Q: The target is GrlR, a negative regulator of type III secretion from Alphaproteobacteria, and the binder is an 85-residue minibinder.

Target sequence: MLPDGRYSAWFRIPDKEGMGIITLADGRLSGGDTVIAYSGSYIQNGDAFTATIATRRHADGQPTIFGIDEVEIDLVGTSKTTTASCRGVVKQRPDVPFEVVLVRMEG

Starting binder: MMIKIKIGDVEFEAPAEEVERALKDVLRLKKTADENGYNVSLEAVAKYLMQVLLEDNGLKADVQGVKVPKEFLEYIKEEVEKANQ

Computed backbone of the complex, before any changes:
Amino acid sequence: MLPDGRYSAWFRIPDKEGMGIITLADGRLSGGDTVIAYSGSYIQNGDAFTATIATRRHADGQPTIFGIDEVEIDLVGTSKTTTASCRGVVKQRPDVPFEVVLVRMEG
Amino acid sequence: MMIKIKIGDVEFEAPAEEVERALKDVLRLKKTADENGYNVSLEAVAKYLMQVLLEDNGLKADVQGVKVPKEFLEYIKEEVEKANQ
């Protein structure tokens, strides 16, 4: 199970990648990058990790890797002590493979 | 020791220890992702380091729009190689 804390997030679709910083605490997920904010919830059961995330733009900048600012994402994956590897479904782009890696930040 | 940092139009200073800590976090992200069969680009690593430093200092900039200097990408490449040794 992932402990509460701040996580670096790397994510990709074919030919594009992005990254952000998220906070996990008490089943709630929040964070973002310099232009997009994330919010949502997560559930852990042993090594199983699942989450539901919504995004929105909070600043002017580059387009998202999805080409739209507001998406709903369901993640399913597995965790170790401080890391998780997930696959996702982006509701607005359900045919596009989406992958995420989380690593707990020490800072 | 304070390091002078410029990201886009934003300039600030940060302690060297803060920069080293941020670099370690970014390198662990790349290492973990690569171990899962991904290939996190050096540009992504550089931009993520910029994002961590901005956030830790309460600053904002359009990191995705920044053109990463070639010298900085070479530095990142060397640090990634050291971390894999």
């Amino acid at each position: 199970m992932l402990p509460d804390g701040r996580y670096s997030a790397w994510f990709r679709i074919p030919d594009k990648e992005g990254m952000g910083i998220i906070t996990l605490a008490d089943g709630r997920l929040s964070g973002g990058d310099t232009v997009i904010a994330y919010s949502g919830s997560y559930i852990q059961n042993g090594d199983a990790f699942t989450a539901t995330i919504a995004t929105r733009r909070h600043a002017d900048g580059q387009p998202t890797i999805f080409g739209i600012d507001e998406v709903e994402i369901d993640l399913v994956g597995t965790s170790k002590t401080t890391t998780a590897s997930c696959r996702g479904v982006v509701k607005q782009r359900p045919d596009v493979p989406f992958e995420v890696v989380l690593v707990r930040m020490e800072g | 020791m304070m390091i002078k940092i410029k990201i886009g139009d934003v300039e600030f200073e940060a302690p060297a220890e803060e920069v080293e800590r941020a670099l370690k976090d970014v390198l662990r992200l790349k290492k973990t992702a690569d171990e899962n069969g991904y290939n996190v680009s050096l540009e992504a690593v550089a931009k993520y380091l910029m994002q961590v430093l901005l956030e830790d200092n309460g600053l904002k900039a359009d990191v995705q729009g920044v053109k990463v200097p070639k010298e900085f990408l070479e530095y990142i490449k060397e640090e990634v190689e050291k971390a894999n040794q």

How does this design sit?

A: Its first helix and the following loop lie across the target's strands, around W10, V101 and V103, and reach the target's tail at M105 and E106. Its second helix covers target M19 and I21, and a later loop meets the target loops carrying T34 and Q62. All structures and outcomes here are computed predictions, with no measurements behind them.

Q: The first trial changes binder N to L at position 36 and Q to F at position 64. What happens?

A: The pair ranks higher and becomes the baseline. In helix 1, N36 only grazes target S85, whereas L36 rests on target V101. In the later loop, F64 keeps glutamine's contact with target Q62 and adds target D33 and V35. Both plausibly bury more nonpolar surface, but neither can be credited alone.

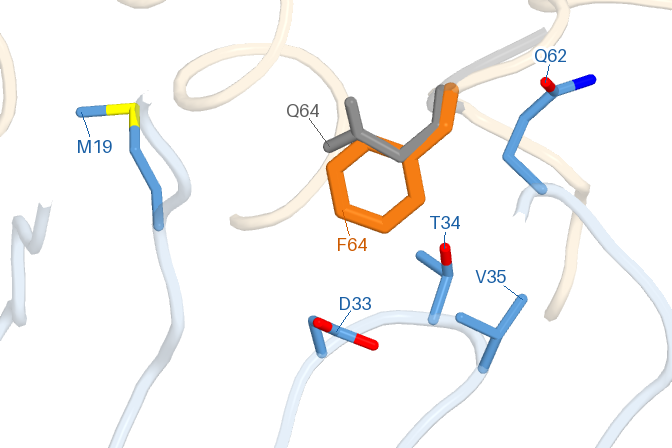
Q to F at position 64, with the old side chain gray, the new one orange, and target M19, D33, T34, V35 and Q62 blue. Dashes in these pictures mark polar contacts in a single prediction; the text follows the consensus of the predictions, so the two can differ.

Q: What about E to L at position 55, in helix 2?

A: It ranks about the same, so E55 stays. Leucine keeps the contact with target I21 and reaches target D33 and T34, but gives up a salt bridge to target R6. The gain and loss may cancel.

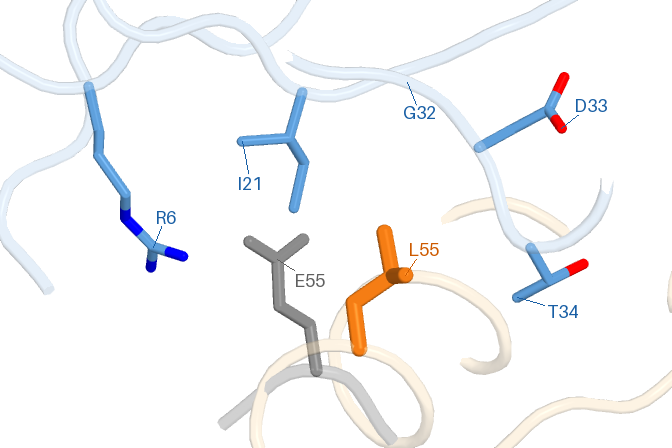
E to L at position 55, with target R6, I21, D33 and T34.

Q: And Q to L at position 51, on the same helix?

A: This mutation is expected to enhance affinity and joins the baseline. Glutamine hydrogen-bonds to the backbone of target M19 and touches target D33 and T34. Leucine lies against target M19, G20, I21 and D33, while binder F64 also reaches M19. This largely nonpolar patch seems to reward hydrophobic cover more than that hydrogen bond.

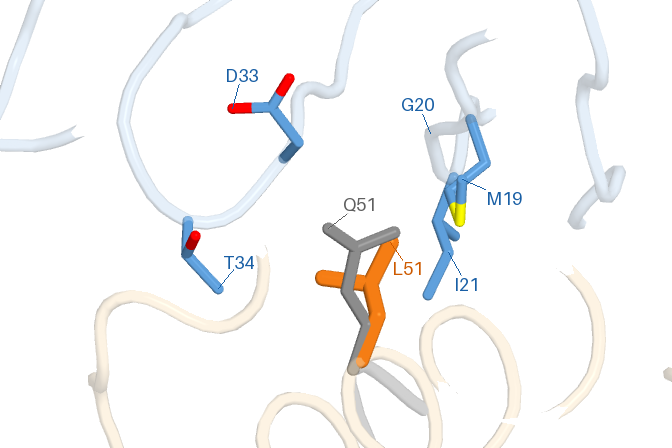
Q to L at position 51, with target M19, G20, I21, D33 and T34.

Q: How does Y to N at position 38 fare, in the loop between the helices?

A: It underperforms in silico, and Y38 remains. The tyrosine spans target W10, R12, E99 and V101. Asparagine still touches W10 and hydrogen-bonds to R12, but that apparently cannot replace the ring's broad coverage.

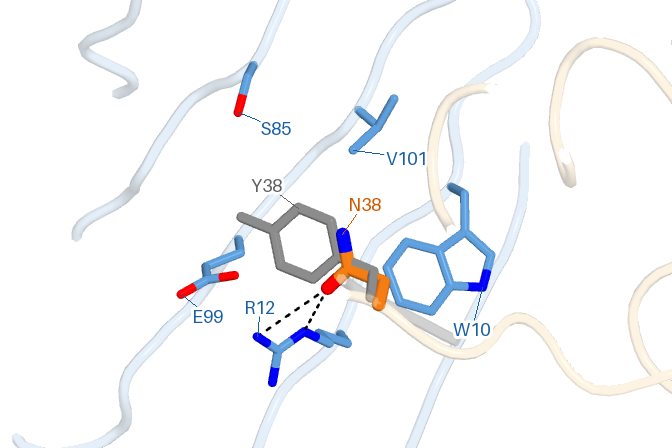
Y to N at position 38, with target W10, R12, E99 and V101.

Q: What comes of D to N at position 25 together with V to R at position 63?

A: The design ranks far lower, and both are dropped. In helix 1, D25 hydrogen-bonds to the backbone of target E106 and G107, while N25 keeps only the E106 bond. In the later loop, R63 trades valine's contact with target T34 for a salt bridge to target D33 and a hydrogen bond to the target's M19 backbone. Binder F64 loses those same two partners, so arginine may displace it, though either mutation could be responsible.

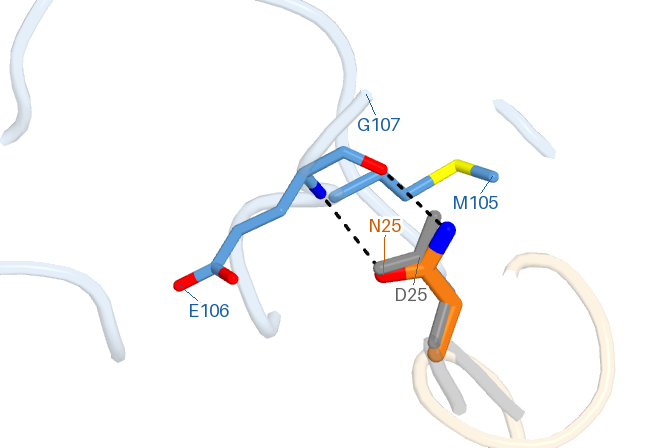
D to N at position 25, with target M105, E106 and G107.

Q: What does E to Q at position 55 do?

A: The ranking is essentially unchanged, and the baseline stands. Both side chains lean on target I21, which suggests that the charge here is dispensable.

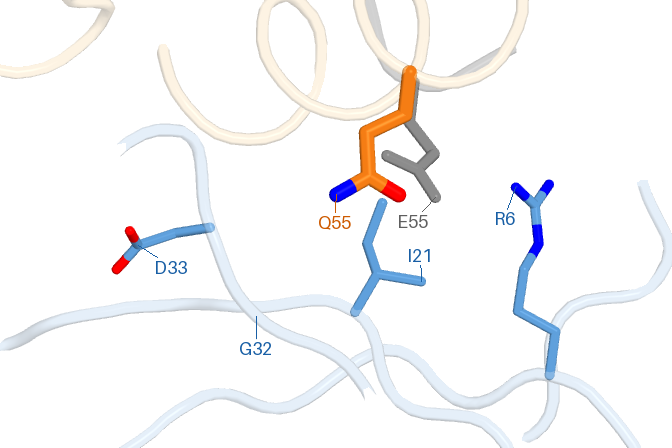
E to Q at position 55, with target R6, I21, G32 and D33.

Q: Suppose D to L at position 25 comes with E to L at position 55?

A: That combination is expected to hurt and is not kept. L25 still touches target M105 but cannot hydrogen-bond to the tail's backbone. L55 keeps target I21 and adds target T34. Since L55 alone is neutral on an earlier baseline, the lost bonds at position 25 are the likelier cause.

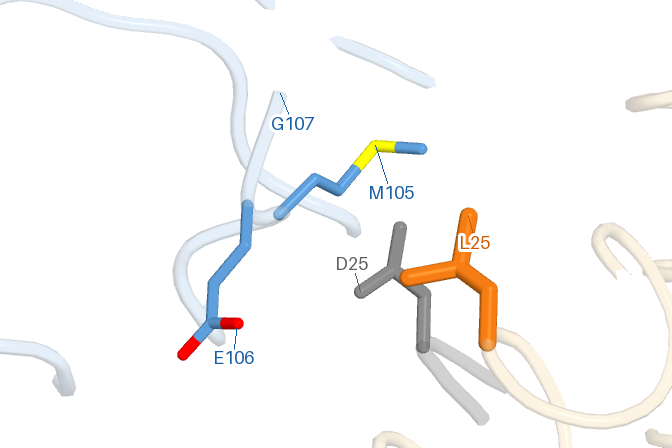
D to L at position 25, with target M105, E106 and G107.

Q: How about L to D at position 54, in helix 2?

A: It is inferior by the score, so L54 stays. Leucine only brushes target T34, and aspartate makes no lasting contact, so direct contacts explain little. Elsewhere, binder D25 loses its bond to target G107 and binder F64 leaves target M19. Aspartate is a poor helix former and may unsettle the binder's shape.

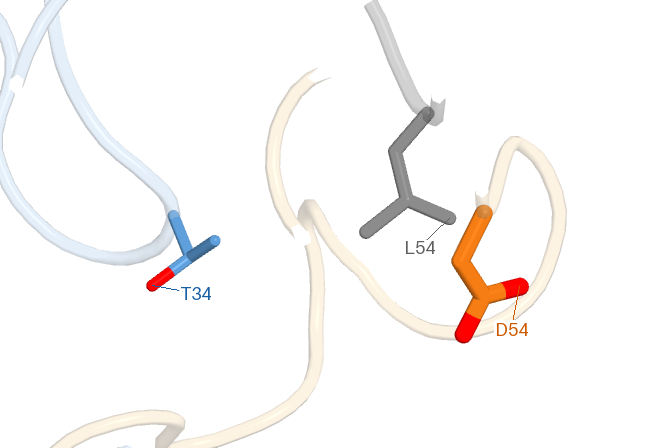
L to D at position 54, with target T34.

Q: What follows from D to S at position 62, in the later loop?

A: The design underperforms by a wide margin in silico and is set aside. Binder D62 rests against target G61, whereas serine only skims target T34 and V35. Binder V63 also loses target T34, hinting that aspartate holds this loop in position.

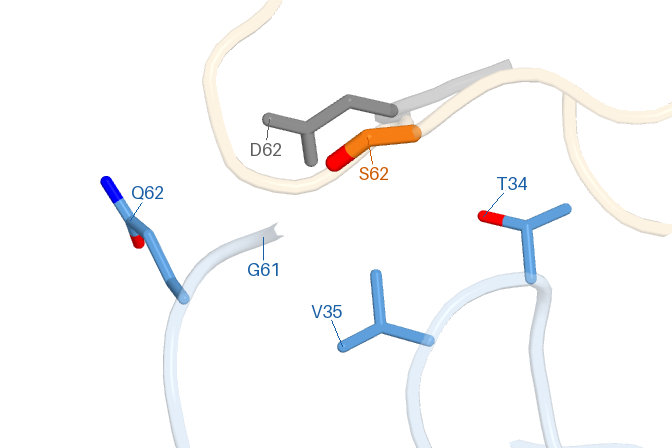
D to S at position 62, with target T34, V35, G61 and Q62.

Q: And D to Q at position 62?

A: This also ranks far lower, leaving D62 in place. The glutamine makes only glancing contacts with the target's loops, binder V63 again loses target T34, and binder F64 loses target Q62. With both a smaller and a longer neutral residue faring poorly, the loop may need aspartate's particular shape or charge.

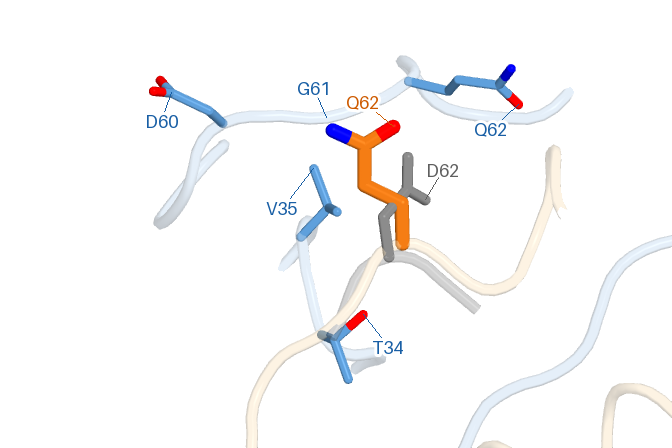
D to Q at position 62, with target T34, D60, G61 and Q62.

Q: What is the result of Y to L at position 48, in helix 2?

A: It outperforms the baseline in silico and is carried forward. Tyrosine touches target S8, M19, G20 and I21 and hydrogen-bonds to the G20 backbone, while leucine keeps only S8 and M19. Other contacts shift both ways: binder L29 gains target A9, binder K47 gains target M19, binder L51 swaps target G20 and I21 for T34, and binder L36 loses target V101. A smaller side chain may let the helices settle better, but the contacts alone do not explain the gain.

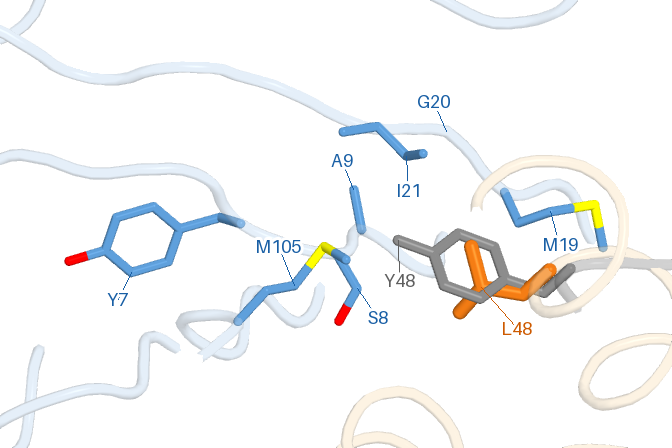
Y to L at position 48, with target S8, A9, M19, G20 and I21.

Q: Where does T to I at position 32, in helix 1, land?

A: It comes out about level, so T32 is retained. Either residue sits against target T83 and V103, and the extra nonpolar bulk finds no new partner.

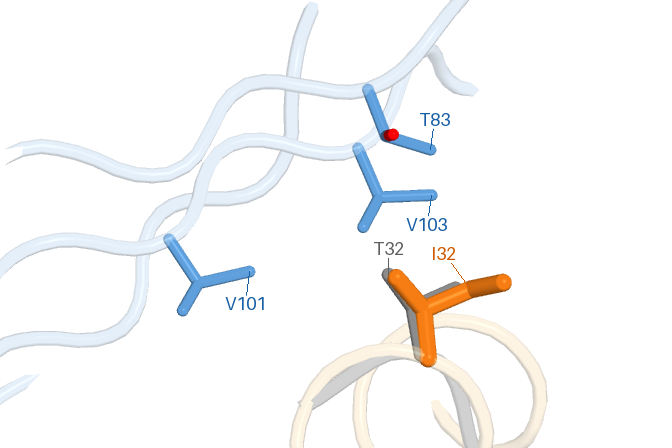
T to I at position 32, with target T83, V101 and V103.

Q: And K to R at position 47, in helix 2?

A: It is expected to make little difference and is not adopted. Both long, positive side chains lie against target M19, so they appear interchangeable.

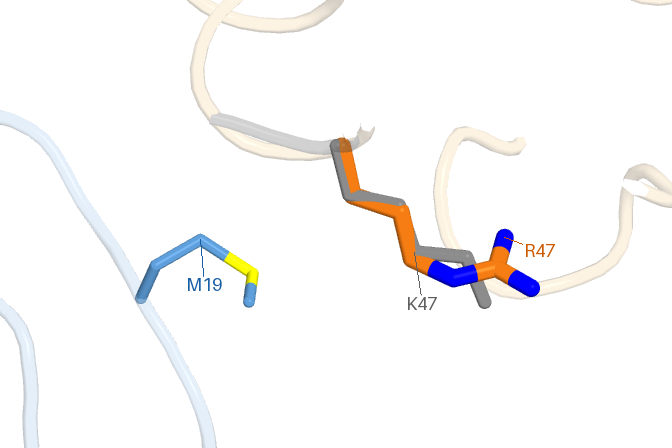
K to R at position 47, with target M19.

Q: How does A to M at position 44, on that helix, compare?

A: The two are about equal by the score, and A44 stays. Methionine extends alanine's contact with target E17 to G18 and M19. However, binder K47 loses target M19 and binder L48 loses target S8, so the added bulk may simply redistribute contact.

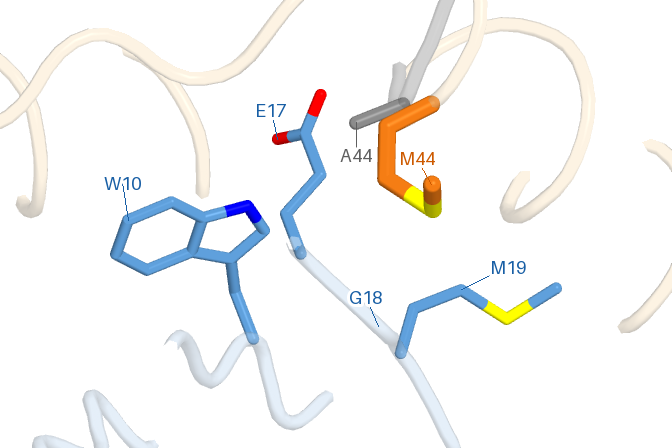
A to M at position 44, with target W10, E17, G18 and M19.

Q: What about K to L at position 47 with D to Y at position 56?

A: Together they are expected to reduce affinity, and neither is kept. L47 touches target M19 as lysine does. Further along helix 2, Y56 lies against target R6, M105 and G107 but forfeits aspartate's salt bridge to R6. That loss is a plausible cause, although the trial does not separate the mutations.

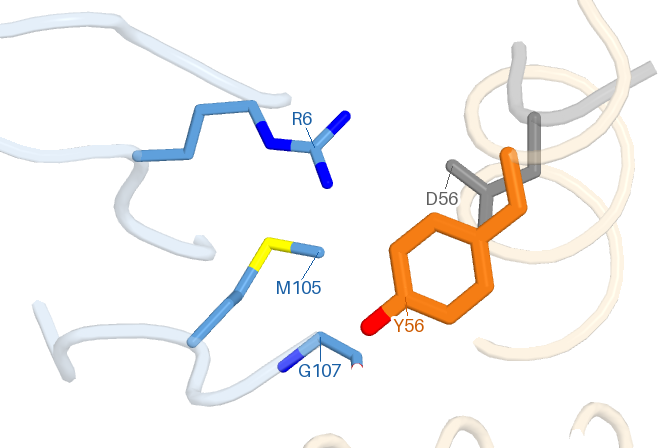
D to Y at position 56, with target R6, M105 and G107.

Q: What happens with L to W at position 29, in helix 1?

A: It is expected to hurt badly, so L29 remains. Leucine fits among target S8, A9, W10 and V103. Tryptophan keeps only V103 of these, turning toward target M105 and hydrogen-bonding to the target's R104 backbone, while binder D25 loses its hold on the tail. The ring is probably too large for the site and shifts the helix.

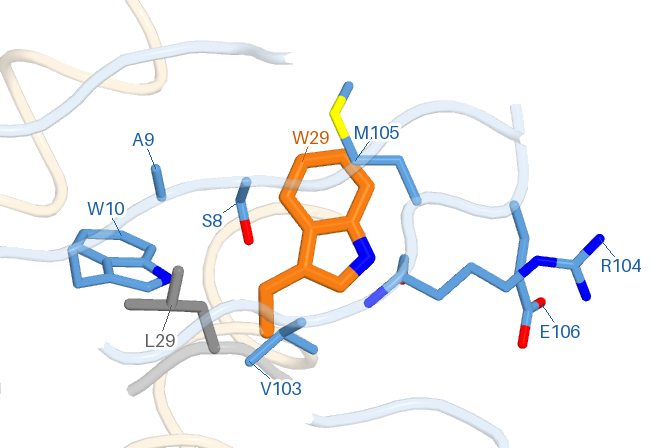
L to W at position 29, with target S8, A9, W10, V103, R104 and M105.

Q: Which design is best overall?

A: It is the one carrying N to L at position 36, Y to L at position 48, Q to L at position 51 and Q to F at position 64. It ranks far higher than the start, and its interface is predicted with confidence.

Final binder: MMIKIKIGDVEFEAPAEEVERALKDVLRLKKTADELGYNVSLEAVAKLLMLVLLEDNGLKADVFGVKVPKEFLEYIKEEVEKANQ

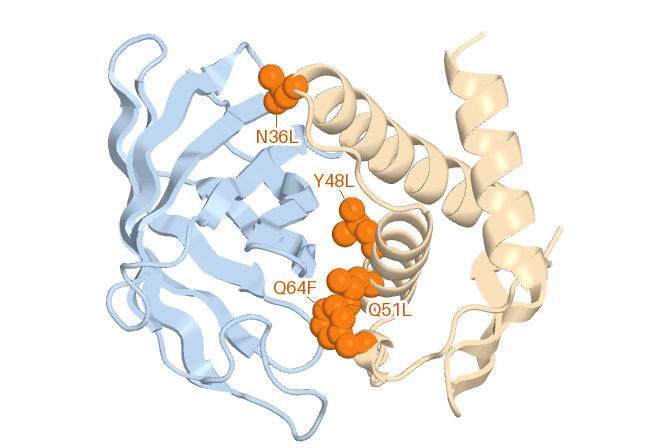
The final complex, with the target pale blue, the binder pale orange and the side chains that differ from the start as orange spheres.

Q: So what does this target want from a binder?

A: The predictions favor well-sized hydrophobic side chains over its strands: leucine at binder positions 29, 48 and 51, and a broad tyrosine at 38 against target W10. They also favor binder L36 and F64 as a pair, with the phenylalanine reaching from target M19 to the neighboring loops.

Around that core, they favor keeping the binder's aspartates: D62 in the later loop and, on the less direct evidence of paired mutations, D25 for the backbone of the target's tail and D56 for target R6. Binder positions 32, 44, 47 and 55 tolerate the single mutations tried, without a predicted gain.

They argue against a bulky ring at 29, a short polar residue at 38, aspartate at 54, and serine or glutamine at 62. New contacts are no guarantee of better predicted binding, especially when they cost neighboring residues their own.